# Fitting a helical minibinder to a DUF1934 protein

How can a helix cover the oily side chains of a β-sheet while accommodating the polar groups around them? That is the problem posed by this site on a DUF1934 family protein from Erysipelotrichaceae. All structures and binding changes here are computed, not measured.

Target sequence: MTPFIVLKDLTNDEVVYEGEGTIRTQGGLQVIEFGGKDGAFRYSFDDRHCEITSRQEVTVHLNVGLDPVSHGWIDTPYGRIDVETFTKKYEIQNNVVEVAYTLSLHGNEQLFHFKLEIQEKE

Starting binder: MNEEEEKEIIEELREKSQKIVEKTPKKEIKKIIEKVFELLSEYDLTEDMYENALAIFLLQLLKKLIV

Predicted complex (target, then binder):
């Protein structure tokens, strides 16, 4: 199945990805993959938890969900950097996944807020 | 180096790394990373200062990259 994926950055009110992706069910999780040759992104989720993977020059692994305090990490050519995640919002409605979280590292933090919409083609 | 001087250096690095991230096209991510590591190498940073500056940069980069 080749659904159309729209990912919006709600902190900037900006569409940051729009294109084809894949959706599958694996072990009770929905897995959505999208992106291209220069980057690959994956949301693997159920009603309580979402693992976000971003594979580019660095690889990011994040855990967000209804249990708000969690852990992530960033793999770089120079080693692994652990980050703390704090989930502010995790909502799934039909074909929309909305996540809001902060990443904290070394006393610094950054807010992320995304809405991932899956538009199925007939 | 005293604590105030360390804070000033970290804020300078925050501003310089932010400019690199903002002014370099997203498609040139390798160039962004290289410019920031070169920037950090220009300073005689303690281990803690280096980790802090790198954390700031990584969060700035992730803000640009995560989709």
């Amino acid at each position: 199945m080749t659904p159309f994926i729209v990912l919006k950055d709600l902190t900037n009110d900006e569409v940051v990805y729009e294109g084809e992706g894949t959706i599958r069910t694996q072990g009770g999780l929905q897995v959505i993959e999208f992106g291209g040759k220069d980057g690959a992104f994956r949301y693997s989720f159920d009603d309580r938890h979402c693992e976000i993977t971003s594979r580019q020059e660095v690889t990011v692994h994040l855990n967000v969900g209804l249990d708000p305090v969690s852990h992530g990490w960033i793999d770089t050519p120079y080693g692994r950097i652990d980050v703390e995640t704090f989930t502010k919002k995790y909502e799934i409605q039909n074909n929309v996944v909305e996540v809001a979280y902060t990443l904290s590292l070394h006393g610094n933090e950054q807010l992320f807020h995304f809405k991932l919409e899956i538009q199925e083609k007939e | 180096m005293n604590e105030e001087e360390e804070k000033e250096i970290i804020e300078e690095l925050r501003e310089k790394s932010q400019k690199i991230v903002e002014k370099t096209p997203k498609k040139e991510i390798k160039k962004i990373i290289e410019k920031v590591f070169e920037l950090l190498s220009e300073y005689d940073l303690t281990e803690d200062m280096y980790e802090n500056a790198l954390a700031i940069f990584l969060l700035q980069l992730l803000k640009k990259l995560i989709v």

Substitutions are always in the 67-residue binder. Each mutant is made from, and compared with, the best design so far, called the incumbent.

## Helix 3 and its neighbours

Does the binder bind the target better with A55V+L62V? Prediction: no, much worse.

Both helix 3 positions keep their partners, with Val55 adding the target's Asn108 and Val62 its Leu103. However, binder Lys63 loses its hydrogen bonds to the target's Thr11 and Leu111 backbone. Valine branches close to the backbone and suits helices poorly, so it may disturb how this one sits.

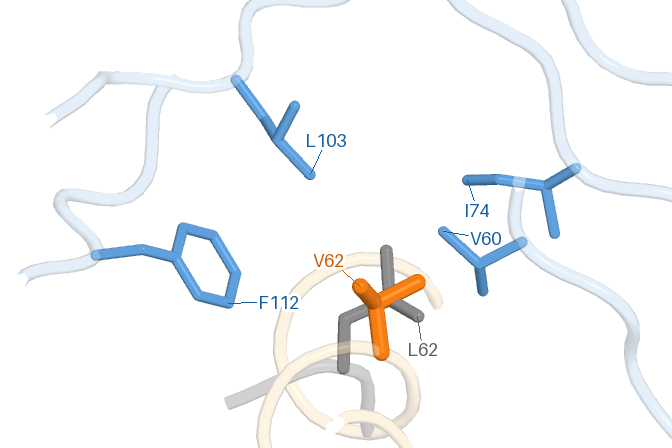
L62V beside target Val60, Ile74, Leu103 and Phe112, with the old side chain gray, the new one orange and target residues blue. Dashes in these pictures mark polar contacts in a single prediction; the text counts only contacts that most of the models share.

Would F37H+A55L hurt the binder's grip? Prediction: yes, severely.

Binder Phe37, in helix 2, has no consistent target contact, while Ala55 rests against the target's Leu105 and His106. The mutant cannot be placed reliably, so there are no new contacts to read. Leucine may be too bulky here, or histidine may unsettle the binder's fold.

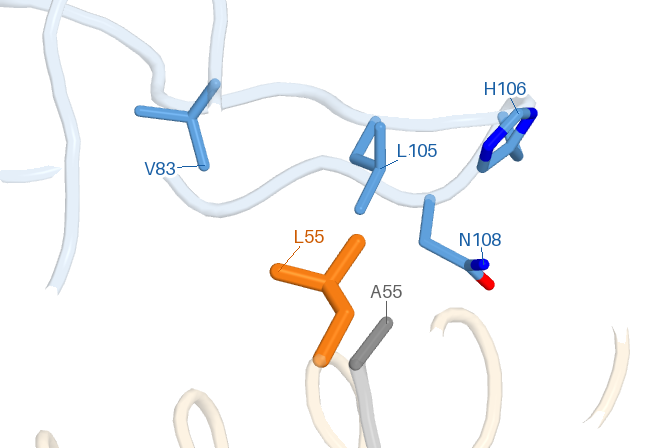
A55L with target Val83, Leu105, His106 and Asn108.

Does L59H+L65Y strengthen or weaken the complex? Prediction: it weakens it.

Binder Leu59 lies across the target's Leu103, Asn108, Glu109 and Gln110. Histidine keeps only Asn108, hydrogen-bonding to its backbone, and picks up Leu105. Tyr65 extends from the target's Gln56 to Glu57 and Val58, but binder Lys63 again loses its hydrogen bonds. The gains apparently cannot cover the losses.

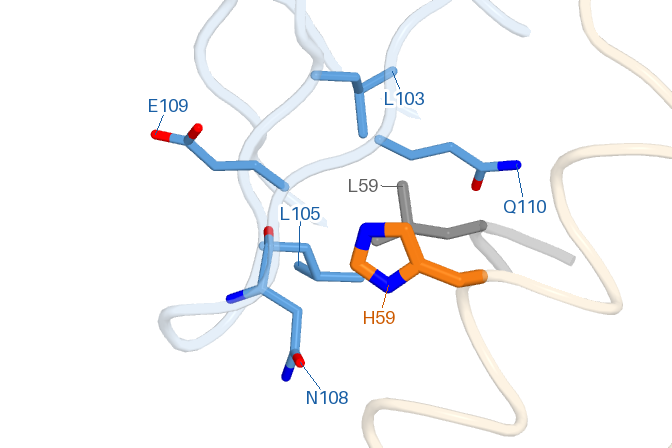
L59H with target Leu103, Leu105, Asn108, Glu109 and Gln110.

Is binding better with L59A+L65F? Prediction: no, worse.

Phe65 makes the same contacts as the tyrosine, while Ala59 reaches only the target's Gln110. Both mutants give up the broad coverage of binder Leu59, a plausible cause, although both also carry an aromatic ring at 65.

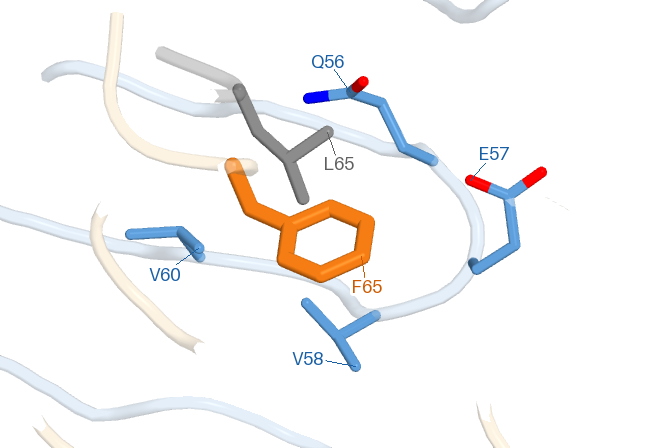
L65F with target Gln56, Glu57, Val58 and Val60.

## The C-terminal tail and the helix leading to it

Would I56L+V67A loosen the binder's hold? Prediction: yes, it would weaken binding.

Leu56 meets the target's Asn108 just as isoleucine does. The bigger change is at the binder's tip, where Val67 nestles among the target's Leu7, Val16, Phe34 and Phe41, but alanine only grazes Val16 and Phe114. Lost hydrophobic burial is the likely cost.

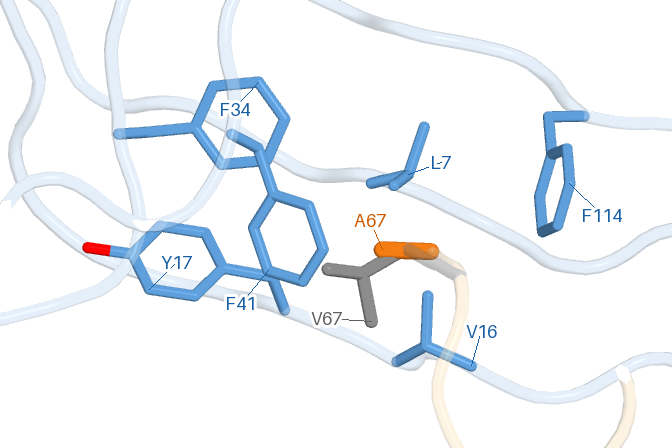
V67A with target Leu7, Val16, Phe34, Phe41 and Phe114.

Does L58I+I66N strengthen or weaken the complex? Prediction: it strengthens it, and this mutant becomes the incumbent.

In helix 3, Ile58 keeps the target's Ile81 and adds Leu105, extending a nonpolar patch. In the tail, Asn66 trades the target's Phe112 for Val16 while staying on Phe114. In this design, binder Val67 touches the target's Phe41 and Val60 and makes a backbone hydrogen bond to Tyr101, while binder Lys63 forms a salt bridge with target Asp9. Either substitution could be responsible, and both carry forward.

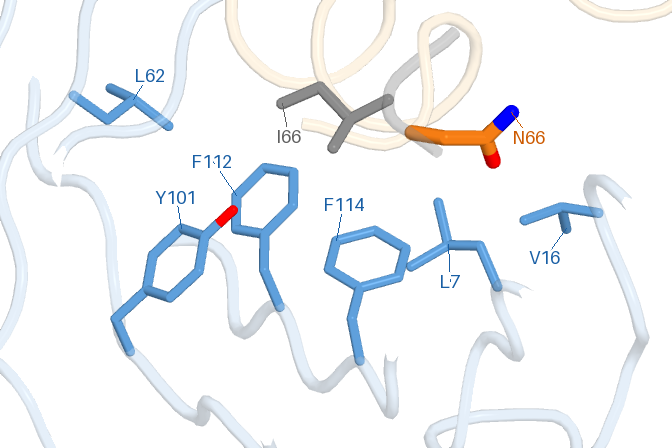
I66N with target Leu7, Val16, Leu62, Tyr101, Phe112 and Phe114.

Does the binder do better with N66V+V67H? Prediction: no, far worse.

Val66 returns to the target's Phe112, and His67 moves onto Val16 and Phe114, abandoning Phe41, Val60 and the Tyr101 bond. The salt bridge goes too, as does the hydrogen bond from binder Asp48 to target His106. A rearranged tail seems to disturb the whole length of helix 3.

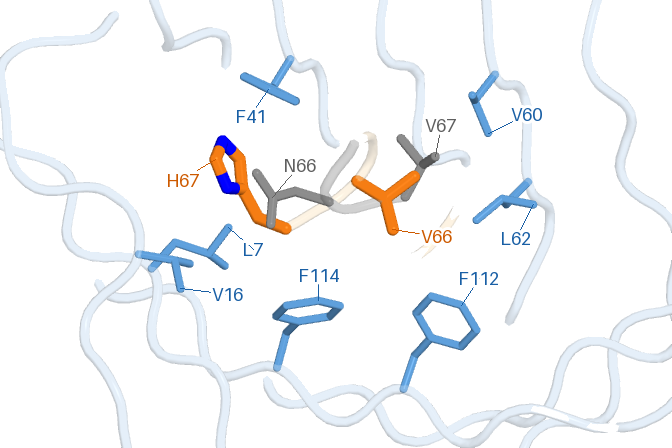
N66V+V67H, with the old binder overlaid on the new pose, near target Val16, Phe41, Val60, Phe112 and Phe114.

Would I58P+L65K hurt the grip? Prediction: yes, badly.

Binder Ile58 covers the target's Ile81 and Leu105, whereas Leu65 only brushes the surface. No trustworthy binding arrangement emerges for the mutant. Proline lacks the backbone NH that a helix needs, so a broken helix 3 is a reasonable suspicion.

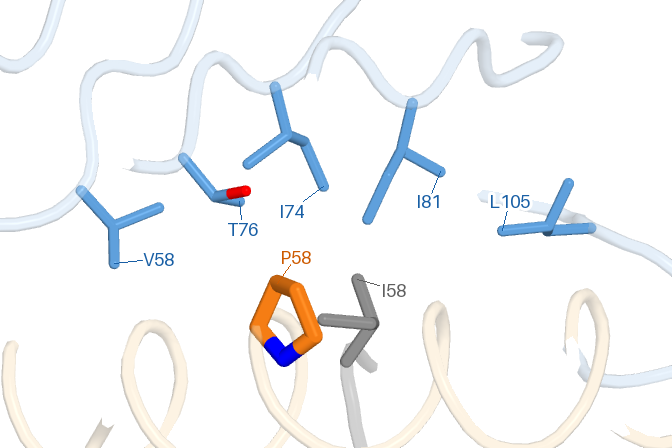
I58P with target Val58, Ile74, Thr76, Ile81 and Leu105.

Does E51H+N66L strengthen or weaken the complex? Prediction: it weakens it.

His51, like glutamate, leans on the target's His106. Leu66 leaves Val16 for the target's Leu62 and Phe112, and binder Val67 loses Phe41, Val60 and Tyr101. An oily side chain at 66 may gain burial at its neighbour's expense.

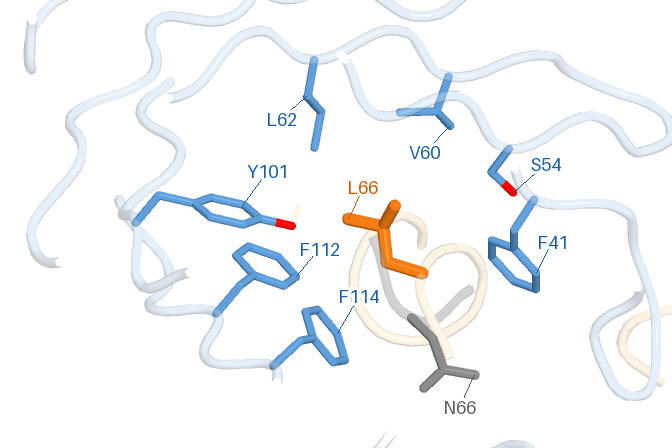
N66L with target Phe41, Leu62, Tyr101, Phe112 and Phe114.

## Along the face of helix 3

Is binding better with E22D+L62A? Prediction: no, about the same.

Position 22, in helix 1, makes no lasting target contact with either acid. Ala62 keeps the target's Phe112 but gives up Val60 and Ile74. The contacts do not explain why this costs so little, but it argues against lost bulk at 62 as the explanation for A55V+L62V.

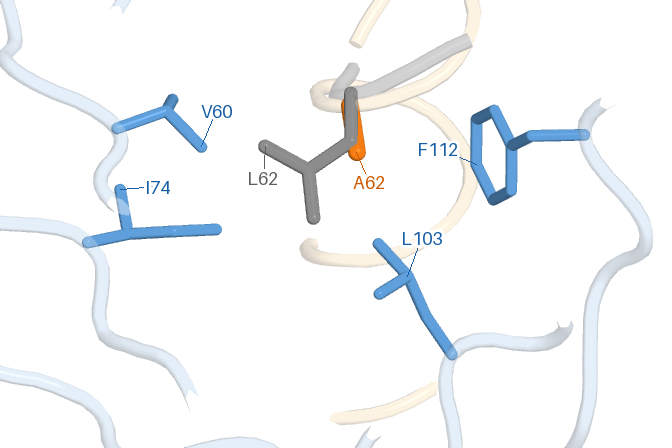
L62A with target Val60, Ile74, Leu103 and Phe112.

Would N52D+K63R hurt the grip? Prediction: no, binding should hold steady.

Asp52 preserves the asparagine's contact with target His106 and its hydrogen bond to Asn108. Arg63 stays on the target's Phe112, exchanging Asp9 and Thr11 for hydrogen bonds to Gln110 and the Leu111 backbone. One set of polar partners appears to substitute for another.

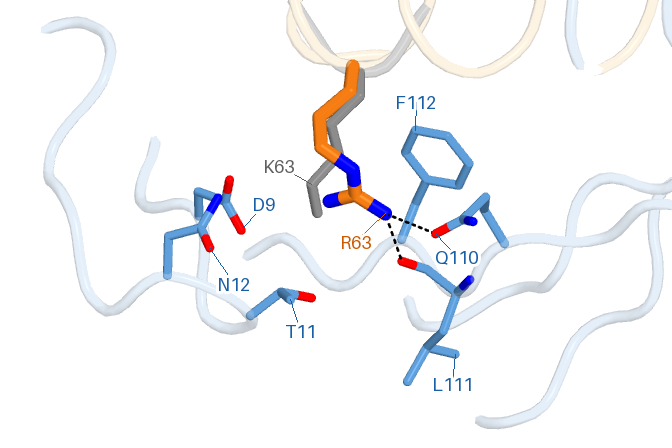
K63R with target Asp9, Thr11, Gln110, Leu111 and Phe112.

Does E51T+N66I strengthen or weaken the complex? Prediction: it weakens it greatly.

Thr51 still touches target His106, but binder Asp48 loses its hydrogen bond there. Ile66 settles against the target's Val60, Leu62, Phe112 and Phe114, while binder Val67 loses Val60 and Tyr101. This echoes Leu66, although threonine, a poor helix former, may share the blame.

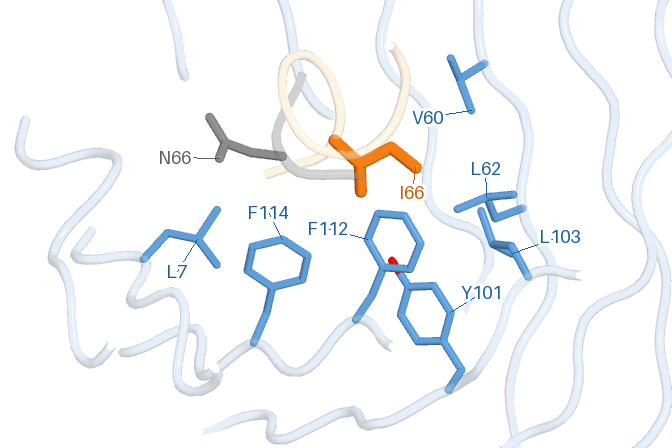
N66I with target Val60, Leu62, Tyr101, Phe112 and Phe114.

Does the binder bind better with K63R+L65P? Prediction: no, much worse.

Arg63 retains the target's Phe112 but lacks the Asp9 salt bridge. Position 65 shifts from the target's Phe41, Gln56 and Val58 to skim Asn12 and Glu14, and binder Leu59 loses target Leu103. Since arginine is tolerated alongside N52D, proline distorting the end of the helix is the likelier cause.

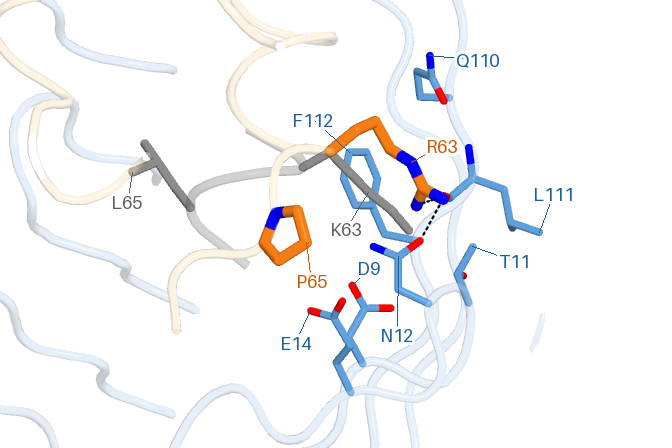
K63R+L65P with target Asp9, Thr11, Asn12, Glu14 and Phe112.

## Helix 2 and the target's loops

Would I29T+N66H loosen the hold? Prediction: no, it should stay much the same.

Thr29, in helix 2, drops the target's Gln56 but keeps Val58 and the backbone hydrogen bond to Glu57. His66 stays on the target's Val16 and Phe114 and also touches Phe41. Like asparagine, it is polar and stays off Phe112, which may leave the tail undisturbed.

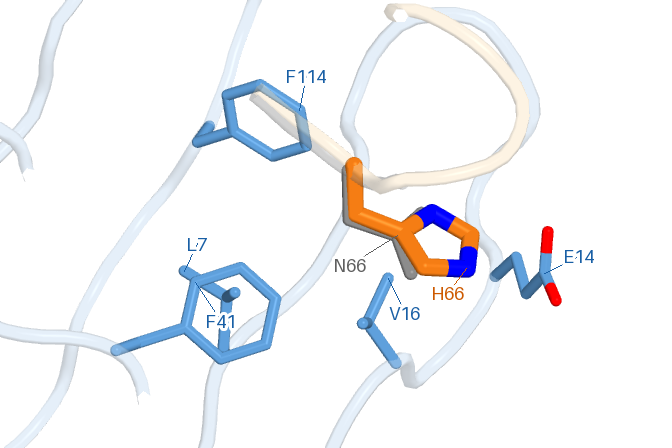
N66H with target Leu7, Glu14, Val16, Phe41 and Phe114.

Does I29T+K30L strengthen or weaken the complex? Prediction: it strengthens it, giving a new incumbent with both substitutions.

Thr29 behaves as before. Leu30 keeps the lysine's backbone hydrogen bond to target Glu57 and adds packing against Glu57 and Pro77. Leucine suits the nonpolar proline ring and probably supplies the gain, though it is not tested alone.

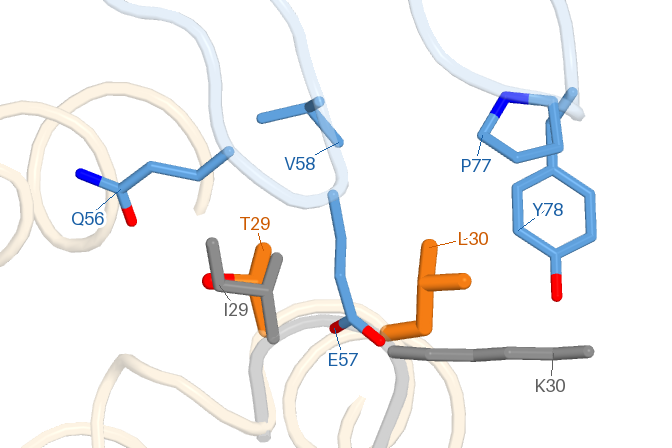
I29T+K30L with target Gln56, Glu57, Val58, Pro77 and Tyr78.

Is binding better with F37V+A55V? Prediction: no, far worse.

In this incumbent, binder Phe37 rests on the target's Tyr78, a contact that valine fails to sustain. Val55 adds target Asn108 to Leu105, while binder Asp48 and Asn52 lose His106. Crowding at 55 would fit all the mutants that enlarge it, but each carries another substitution.

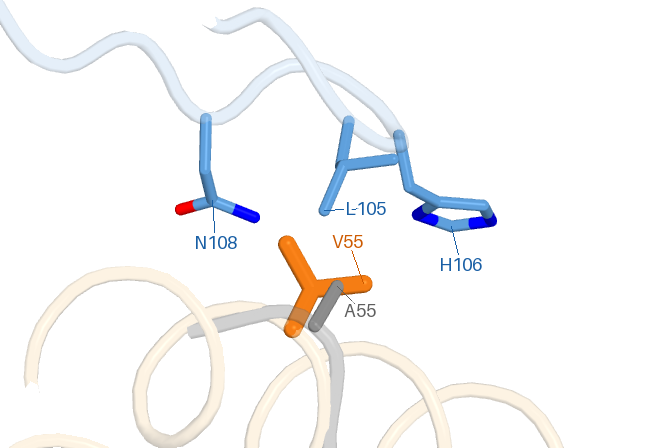
A55V with target Leu105, His106 and Asn108.

## What this target asks of a binder

The best design overall carries I29T+K30L+L58I+I66N. It is predicted to bind far better than the starting binder, with a confidently modelled interface.

Final binder: MNEEEEKEIIEELREKSQKIVEKTPKKETLKIIEKVFELLSEYDLTEDMYENALAIFILQLLKKLNV

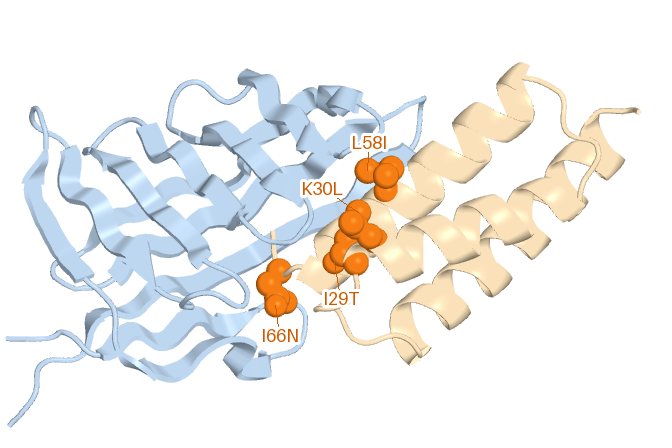
The final complex, with the target pale blue, the binder pale orange and side chains that differ from the start shown as orange spheres.

Because substitutions come in pairs, preferences at single positions remain inferences. The predictions favor an intact helix 3 with a small Ala55 against target Leu105, Ile58 on target Ile81 and Leu105, and Leu59 spanning target Leu103 and Asn108 to Gln110. Binder position 62 accepts leucine or alanine. Polar groups flank this stripe: binder Asp48 pairs with target His106, asparagine or aspartate at 52 with target Asn108, and lysine or arginine at 63 with nearby polar partners.

In the tail, the predictions favor asparagine or histidine at 66, beside target Val16 and Phe114, followed by hydrophobic Val67 on target Phe41 and Val60. In helix 2, they favor backbone hydrogen bonds from 29 and 30 to target Glu57, Leu30 against target Pro77, and Ile33 and Phe37 against target Tyr78.

They argue against proline in helix 3, larger side chains at 55, replacing Phe37, Leu59 or Val67, and aliphatic residues at 66, however inviting the oily surface nearby looks.